# Reshaping an antibody interface against a Ruminococcus DUF2577 family protein

The target, a DUF2577 family protein from Ruminococcus: MSDASSIKALFQSLIPSQLSIITARVTSASPLKCVSCNNEKLQISSGSLIVPNHLKKHTETVNFFIDNKNYKDVKMTIDSSLKVNDIVLLLYLEQKSKFLVIGKGG

The starting antibody Fv: VH: EVQLQESGPSLVKPSQTLSLTCSVTGDSVTSDDWSWIRKFPGNKLEYMGYIDDDGDTEYHPSLKSRISITRDTSKNQYYLQLNSVTTEDTATYYCASNTGDVWGAGTTVTVSS VL: DIVLTQSPATLSVTPGDSVSLSCRASQSILNILHWYQQKSHESPRLLIKYANKLESGIPSRFSGSGSGTDFTLSINSVETEDFGMYFCQQGFNQPLTFGGGTKLEIK

Computed backbone of the complex, before any changes:
Amino acid sequence: MSDASSIKALFQSLIPSQLSIITARVTSASPLKCVSCNNEKLQISSGSLIVPNHLKKHTETVNFFIDNKNYKDVKMTIDSSLKVNDIVLLLYLEQKSKFLVIGKGG
Amino acid sequence: EVQLQESGPSLVKPSQTLSLTCSVTGDSVTSDDWSWIRKFPGNKLEYMGYIDDDGDTEYHPSLKSRISITRDTSKNQYYLQLNSVTTEDTATYYCASNTGDVWGAGTTVTVSS
Amino acid sequence: DIVLTQSPATLSVTPGDSVSLSCRASQSILNILHWYQQKSHESPRLLIKYANKLESGIPSRFSGSGSGTDFTLSINSVETEDFGMYFCQQGFNQPLTFGGGTKLEIK
């Protein structure tokens, strides 16, 4: 793995050969639960899901310019939280025996 | 070569706290995820939980109110603490890498008055 | 919790026999099913990961198959060192769970 981006290459090497990424539908938002889009009997419990911070309600510090006024270091609340029926992409993390939510589908 | 070794008491009285140590050699305790597994009389295995490379933990829900897994990076060890034990906690306790490819030899703990 | 049911509970065989051990999951776990061997007075040893991936150093007489809910560990021509307990374990959902085990014993 000498020339690969080391963090990305490491994650890819940890995926089982038969499970790269799976597509799932959110069935409950709190607690978070999913089912595979390909098999509704394949249920993934909240303890097995890792949600990155950007897919939770969080704050960002931003700068913007409105009406000829400069606003700096403004805290903005972003709510990209997962909702029931959202489609998510899941990556299995071998060392943790958990699925990482890597993004929303649509 | 990674090696794991459990240490701790072989006898603990009911209502006391069971404390076990896993010594890790050949790898840093911060470079992997490490688990505790126990085997009851009758050959039933239970996955108790793990501590990850960031120090975050995951516990079996039935144990969550009384289990603690911690680590000491300077000693290259991680620990199991199980509070308020009963005779039902009598088992052989193993430390293992969370991927299951390295196990300690196990230590038998009896909970008895 | 995902229940893993292993059968038979005990399997008595003569060295040289070929055997199959069953593990059935209470829901689909894809291929995230691992097999361990535990001999008397030893710690568990990982044999197979992800249903069919033989671990390094494990003899080729061991093989695994299955996906979804039904999994099989096969031992082609059992040797005397193979007697002991065999456990399946799922890594699909927390809490991680083990099967009840199959004891492989002589005769």

The light chain covers a largely hydrophobic patch formed by target L42, I44, Y92 and F99, with target Q18 to one side. The heavy chain meets target Q95 and offers acidic side chains to target K96 and K98. Numbering is sequential along each chain.

Structures and outcomes are computed, not measured, with each substitution's effect inferred from the predicted interface. Every round starts from the best design so far, called the parent.

## Around target Q18, K96 and S97

Evaluating light-chain N31H suggests essentially unchanged predicted binding. The asparagine rests against target Q18, and histidine keeps that contact while adding a hydrogen bond to it. The extra bond brings no clear benefit, so the parent stays.

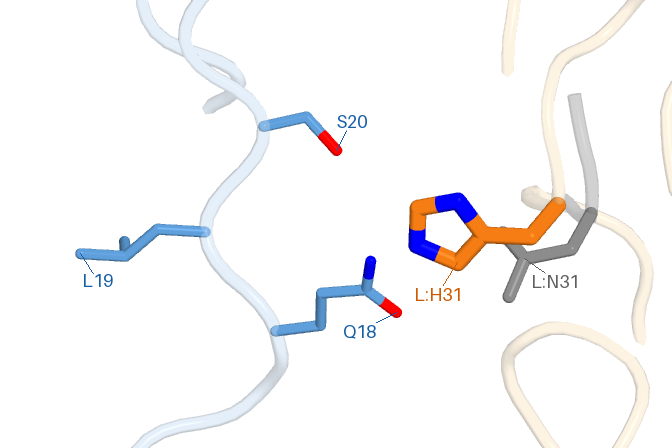
Light-chain N31H beside target Q18, L19 and S20, with the old side chain gray, the new one orange and target residues blue. Only one of the repeated predictions is pictured each time, with dashes for its possible hydrogen bonds; the text follows the consensus of the predictions, so the two can differ.

With light-chain L96K, predicted affinity holds. Leucine lies against target S97, which lysine only grazes. Some heavy-chain contacts go, including the D52 salt bridge to target K96, while new hydrogen bonds reach target K98 and S48. These shifts may cancel out, and leucine is kept.

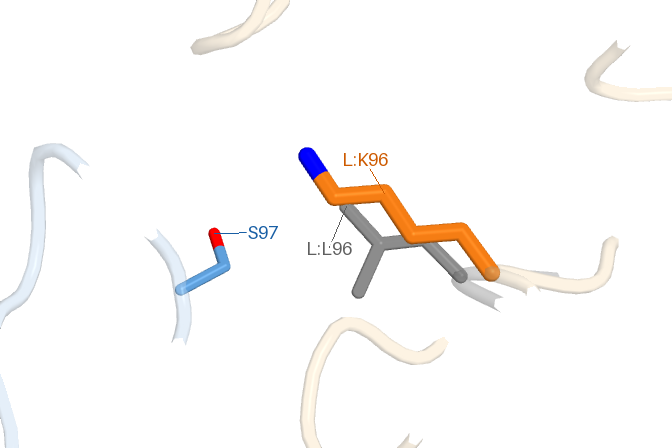
Light-chain L96K beside target S97.

Next comes heavy-chain N98R, and modelled binding is again about level. Arginine retains the hydrogen bond to the target Q95 backbone and also reaches target K96 and S97. However, heavy-chain D32, D33 and Y50 lose polar contacts with target Q95 and K96. The longer side chain seems to trade interactions rather than add them, and it is not adopted.

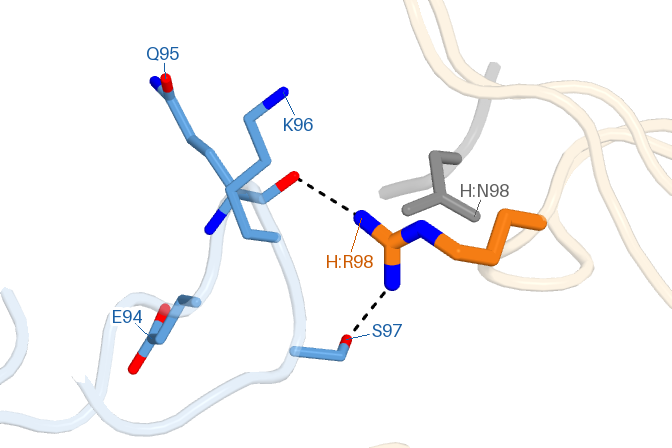
Heavy-chain N98R beside target E94, Q95, K96 and S97.

Judged against the parent, light-chain N31G greatly diminishes predicted binding. Glycine removes the side chain that meets target Q18, and the complex can no longer be modelled reliably. Since histidine is tolerated, the position may need a side chain for contact, or may suffer from glycine's flexibility. The substitution is dropped.

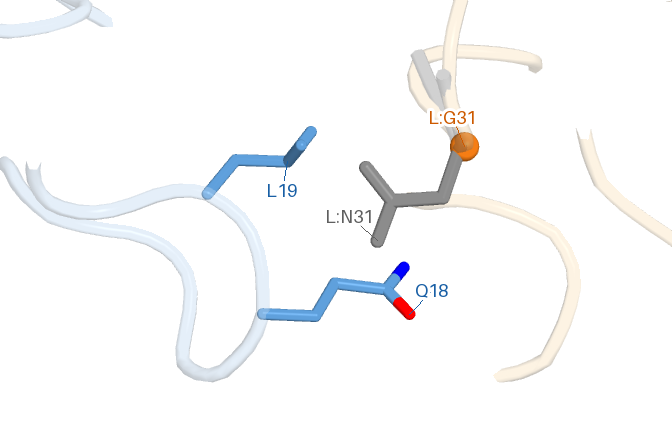
Light-chain N31G beside target Q18 and L19.

## CDR-L1 and CDR-L3 at target L42 and Y92

Following light-chain I29H, the complex shows little change in predicted binding. Both side chains only brush target L42. Neighboring light-chain L30 gains contact with target I22 and F99, and light-chain K49 forms a salt bridge with target E94, yet these bring no clear advantage. The parent is retained.

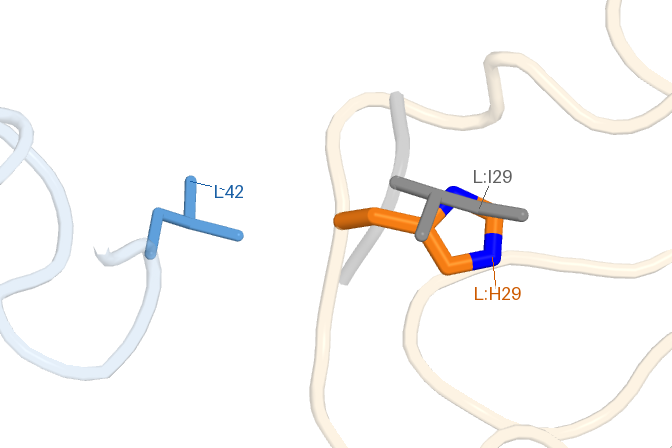
Light-chain I29H beside target L42.

Evaluating light-chain G91N points to far poorer predicted binding. Glycine hydrogen-bonds to target Y92 through its backbone, while the asparagine variant has no dependable pose to inspect. Its short polar side chain may sit in the interface without finding a partner, though that is only an inference. Glycine stays.

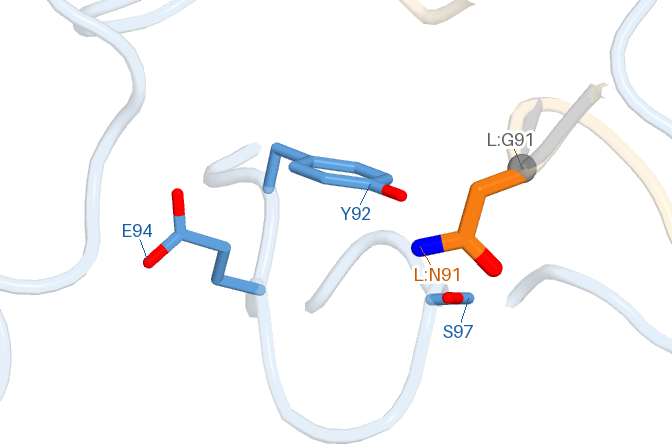
Light-chain G91N laid onto the parent's pose, beside target Y92, E94 and S97.

As a result of light-chain L30V, predicted affinity falls sharply. Leucine nestles against target L42, and with valine the binder's placement becomes uncertain. Valine is shorter and branches next to the backbone, so it may fail to reach that partner or may distort the loop. It is discarded.

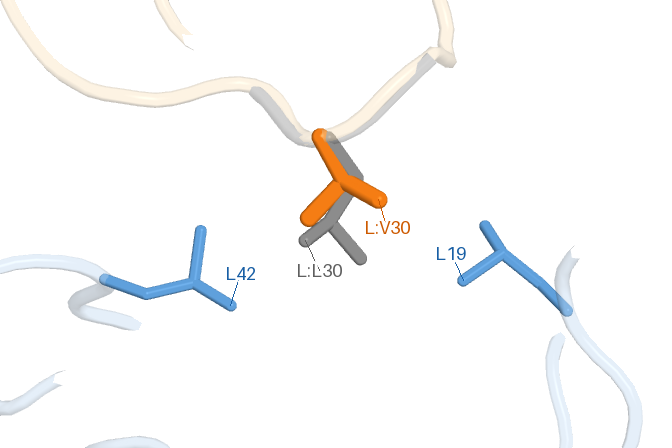
Light-chain L30V laid onto the parent's pose, beside target L19 and L42.

The next round combines light-chain N31L+F92R, and modelled binding worsens greatly. The parent's asparagine meets target Q18 and its phenylalanine covers target L42, I44 and F99, but the variant yields no trustworthy arrangement. Putting a charge on that hydrophobic patch is plausibly costly, as is losing a polar group beside target Q18. Their effects cannot be separated, and neither is kept.

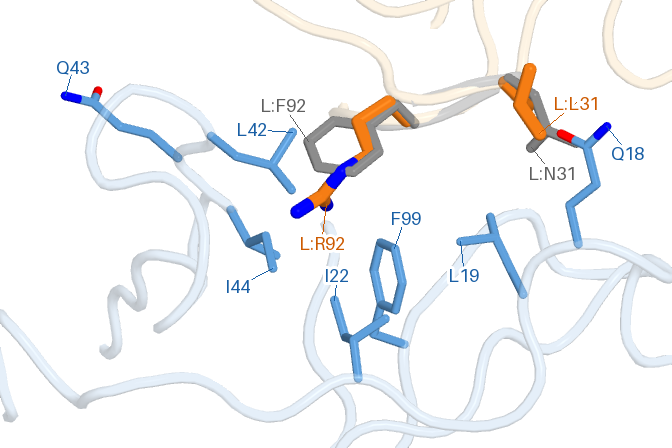
Light-chain N31L+F92R laid onto the parent's pose, beside target Q18, L19, I22, L42, I44 and F99.

Relative to the parent, light-chain G91R improves predicted binding. The backbone hydrogen bond to target Y92 survives, and the new side chain hydrogen-bonds to target S97. Light-chain K49 also pairs with target E94, although heavy-chain Y50 and T99 lose contacts. The failure of asparagine is therefore unlikely to be a simple lack of room: arginine may be long and flexible enough to reach a partner. This design becomes the parent.

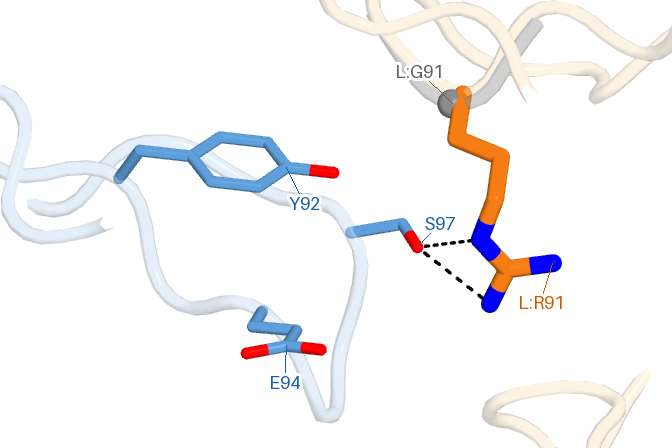
Light-chain G91R beside target Y92, E94 and S97.

Following light-chain F92L, modelled binding is about the same. Leucine still covers target L42 and F99 but gives up I44. Light-chain Q27 and S28 gain contacts, while light-chain K49 and Q94 lose polar ones. A hydrophobic side chain seems sufficient here, with or without a ring. The parent keeps phenylalanine.

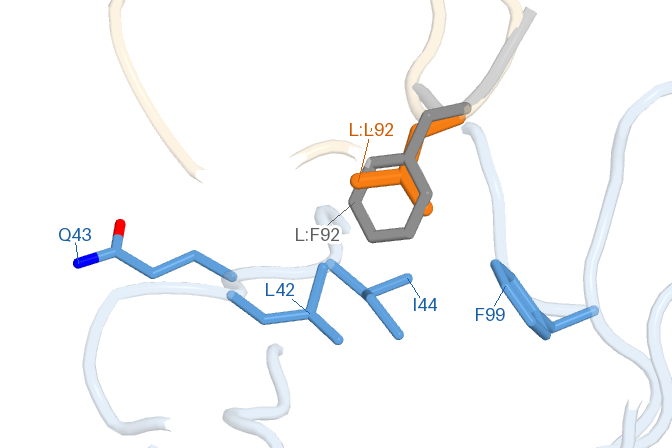
Light-chain F92L beside target L42, Q43, I44 and F99.

Evaluating light-chain R91Y suggests no real change in predicted binding. The pose, however, is different: instead of engaging target Y92 and S97, residue 91 now lies against target K41 and L42 and hydrogen-bonds through its backbone to target N39. This does not show that tyrosine can do arginine's job at the original location, and arginine remains.

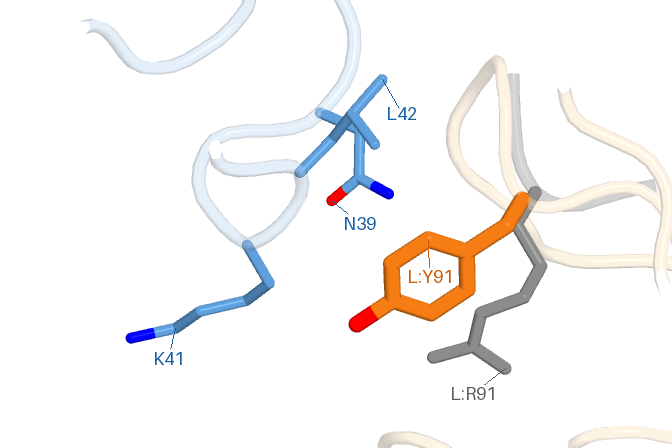
Light-chain R91Y beside target N39, K41 and L42, with the parent laid onto the new pose.

## The polar rim at target Q43 and K98

With light-chain Q27L, expected affinity holds. Leucine cannot make glutamine's hydrogen bond to the target Q43 backbone and finds no lasting contact of its own. Light-chain N93 also loses a bond to target S45, while heavy-chain T99 settles against target E94 and Q95. The glutamine's bond appears dispensable, but without a gain the parent stands.

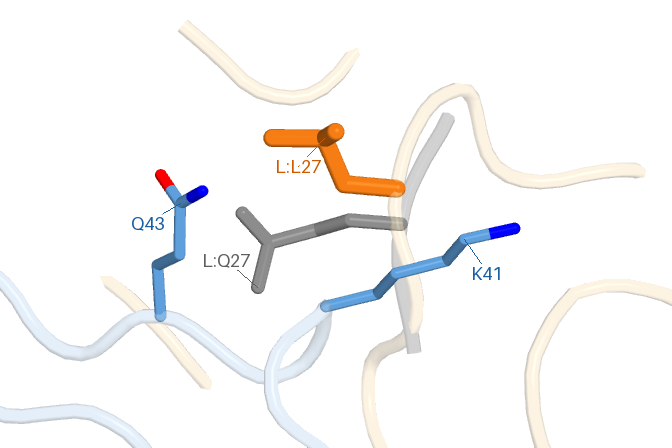
Light-chain Q27L beside target K41 and Q43.

The next substitution is heavy-chain E58Q, and predicted binding is little affected. Glutamate lies along target K98 and forms a salt bridge with it, whereas glutamine makes a neutral hydrogen bond. A polar partner seems enough for this lysine, perhaps because water weakens charge pairing at a protein surface. Glutamate is retained.

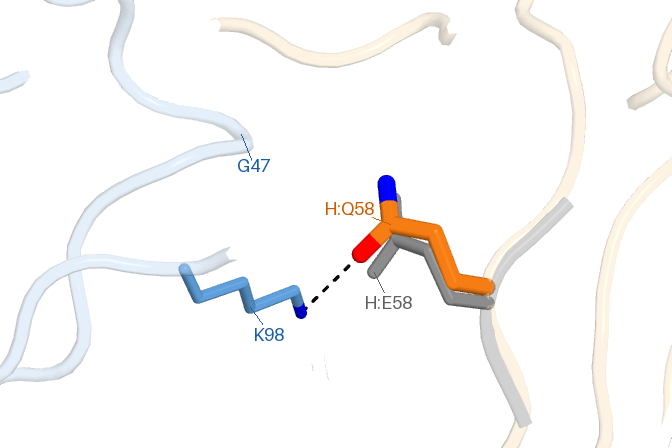
Heavy-chain E58Q beside target G47 and K98.

## The light-chain loops from target K41 to K98

Judged against the parent, light-chain S28P confers better predicted binding. Serine contacts target L42, and proline rests on both K41 and L42. Its ring supplies a nonpolar surface and restricts the backbone, which may hold CDR-L1 in a suitable shape. Proline is carried into the new parent.

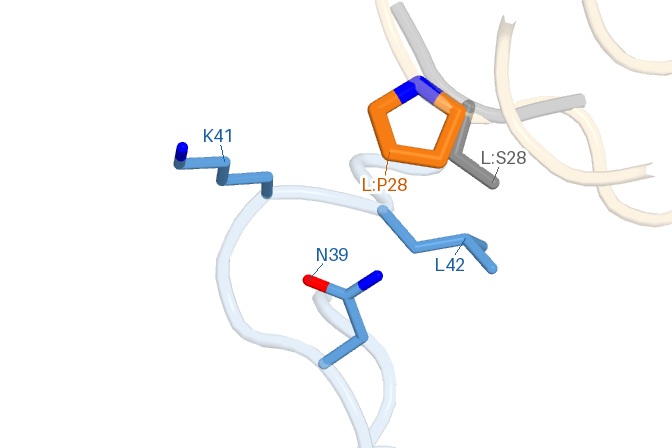
Light-chain S28P beside target N39, K41 and L42.

Following light-chain P28V, the complex shows severely impaired predicted binding. Valine touches the same target K41 and L42, so the contacts do not explain the drop. The comparison suggests that proline's shape or backbone constraint matters more than its hydrophobicity. The parent is unchanged.

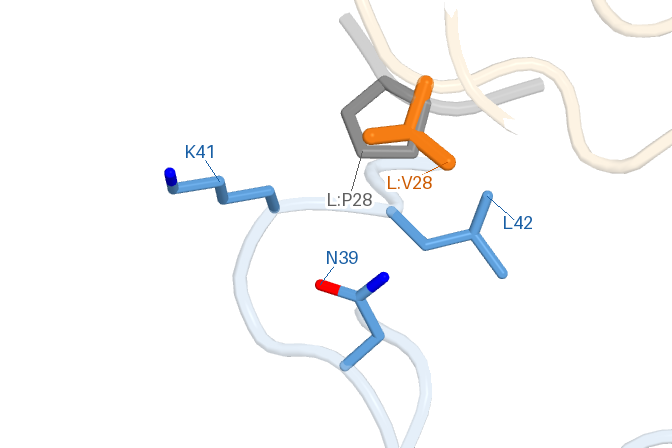
Light-chain P28V beside target N39, K41 and L42.

Evaluating light-chain Y50T+L96T indicates poorer predicted binding. The tyrosine spans target Q18, Y92 and E94 and hydrogen-bonds to E94, which threonine hardly reaches. The second threonine loses leucine's contact with target S97. Light-chain K53 picks up target S17, but heavy-chain contacts with target Q95, K96 and K98 are lost. Since L96K was tolerated in an earlier parent, the missing ring is the likelier cause, though this round cannot isolate it. Both substitutions are set aside.

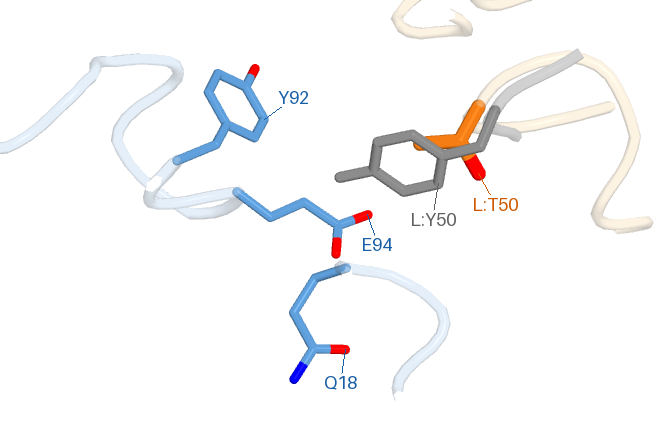
Light-chain Y50T beside target Q18, Y92 and E94.

As a result of light-chain F92L+Q94Y, predicted affinity increases. Leucine covers target L42 and F99, gives up I44 and adds a backbone hydrogen bond to target S48. Glutamine contacts target G47 and S48, while tyrosine extends that coverage to S97 and K98. Its side chain hydrogen-bonds to the backbone of target K96 instead of S97, and a backbone bond to target S45 is lost. Heavy-chain contacts also rearrange, with Y50 engaging target K98 and D52 releasing target K96.

F92L alone was neutral in an earlier parent, which points toward the tyrosine's broad ring and hydroxyl, but Q94Y is never tested alone. The pair is carried forward together.

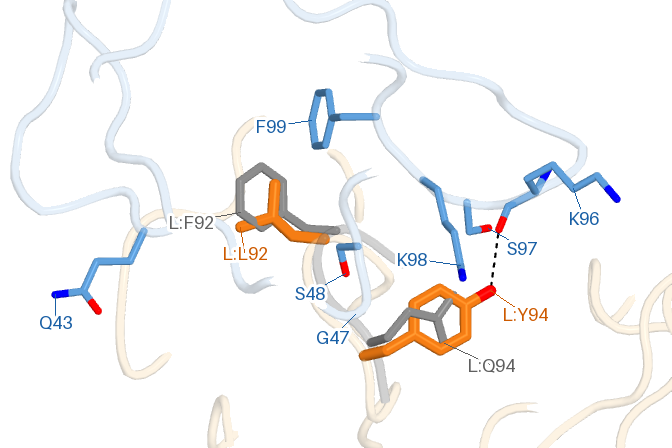
Light-chain F92L+Q94Y beside target Q43, G47, S48, K96, S97, K98 and F99.

The following round makes the reversion light-chain P28S, and modelled binding worsens. Serine keeps contact with target L42 and replaces the packing on target K41 with a hydrogen bond between backbones. Light-chain R91 also loses its backbone bond to target Y92. Proline thus outperforms serine in a second setting, consistent with a role in shaping the loop, and it stays.

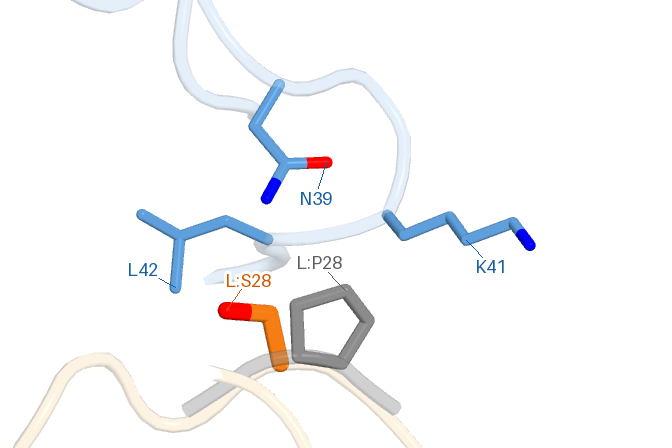
Light-chain P28S beside target N39, K41 and L42.

## The whole interface

The best design carries light-chain S28P+G91R+F92L+Q94Y and the original heavy chain. It is predicted to bind far better than the starting antibody, and its interface is modelled with confidence.

Its sequence: VH: EVQLQESGPSLVKPSQTLSLTCSVTGDSVTSDDWSWIRKFPGNKLEYMGYIDDDGDTEYHPSLKSRISITRDTSKNQYYLQLNSVTTEDTATYYCASNTGDVWGAGTTVTVSS VL: DIVLTQSPATLSVTPGDSVSLSCRASQPILNILHWYQQKSHESPRLLIKYANKLESGIPSRFSGSGSGTDFTLSINSVETEDFGMYFCQQRLNYPLTFGGGTKLEIK

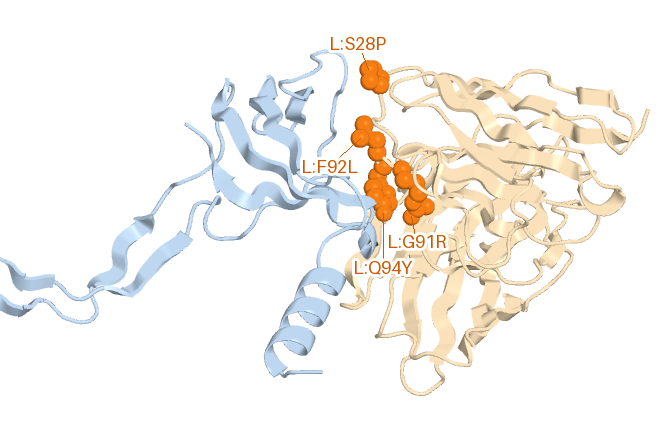
The whole final complex, with the target pale blue, the binder pale orange and the side chains that differ from the start as orange spheres.

The predictions favor nonpolar cover for target K41, L42 and F99, provided by proline at light-chain 28, leucine at light-chain 30, and leucine or phenylalanine at light-chain 92. At light-chain 91 they favor a long arginine that reaches target S97 while its backbone bonds to target Y92. Tyrosine appears well suited to light-chain 94, across target G47, S48, S97 and K98, and to light-chain 50, over target Y92 and E94, although the evidence for both comes from paired substitutions.

Around that core, the models accept asparagine or histidine at light-chain 31, near target Q18, and glutamate or glutamine at heavy-chain 58, facing target K98. Heavy-chain D33 and D53 keep their salt bridges to target K96, but are not tested directly.

The predictions argue against valine at light-chain 28 or 30, glycine at light-chain 31 and asparagine at light-chain 91. Less certainly, they disfavor a charge at light-chain 92 and a small side chain at light-chain 50. Extra polar contacts often leave predicted binding unchanged, so this site seems to reward side chains whose reach and shape fit the surface.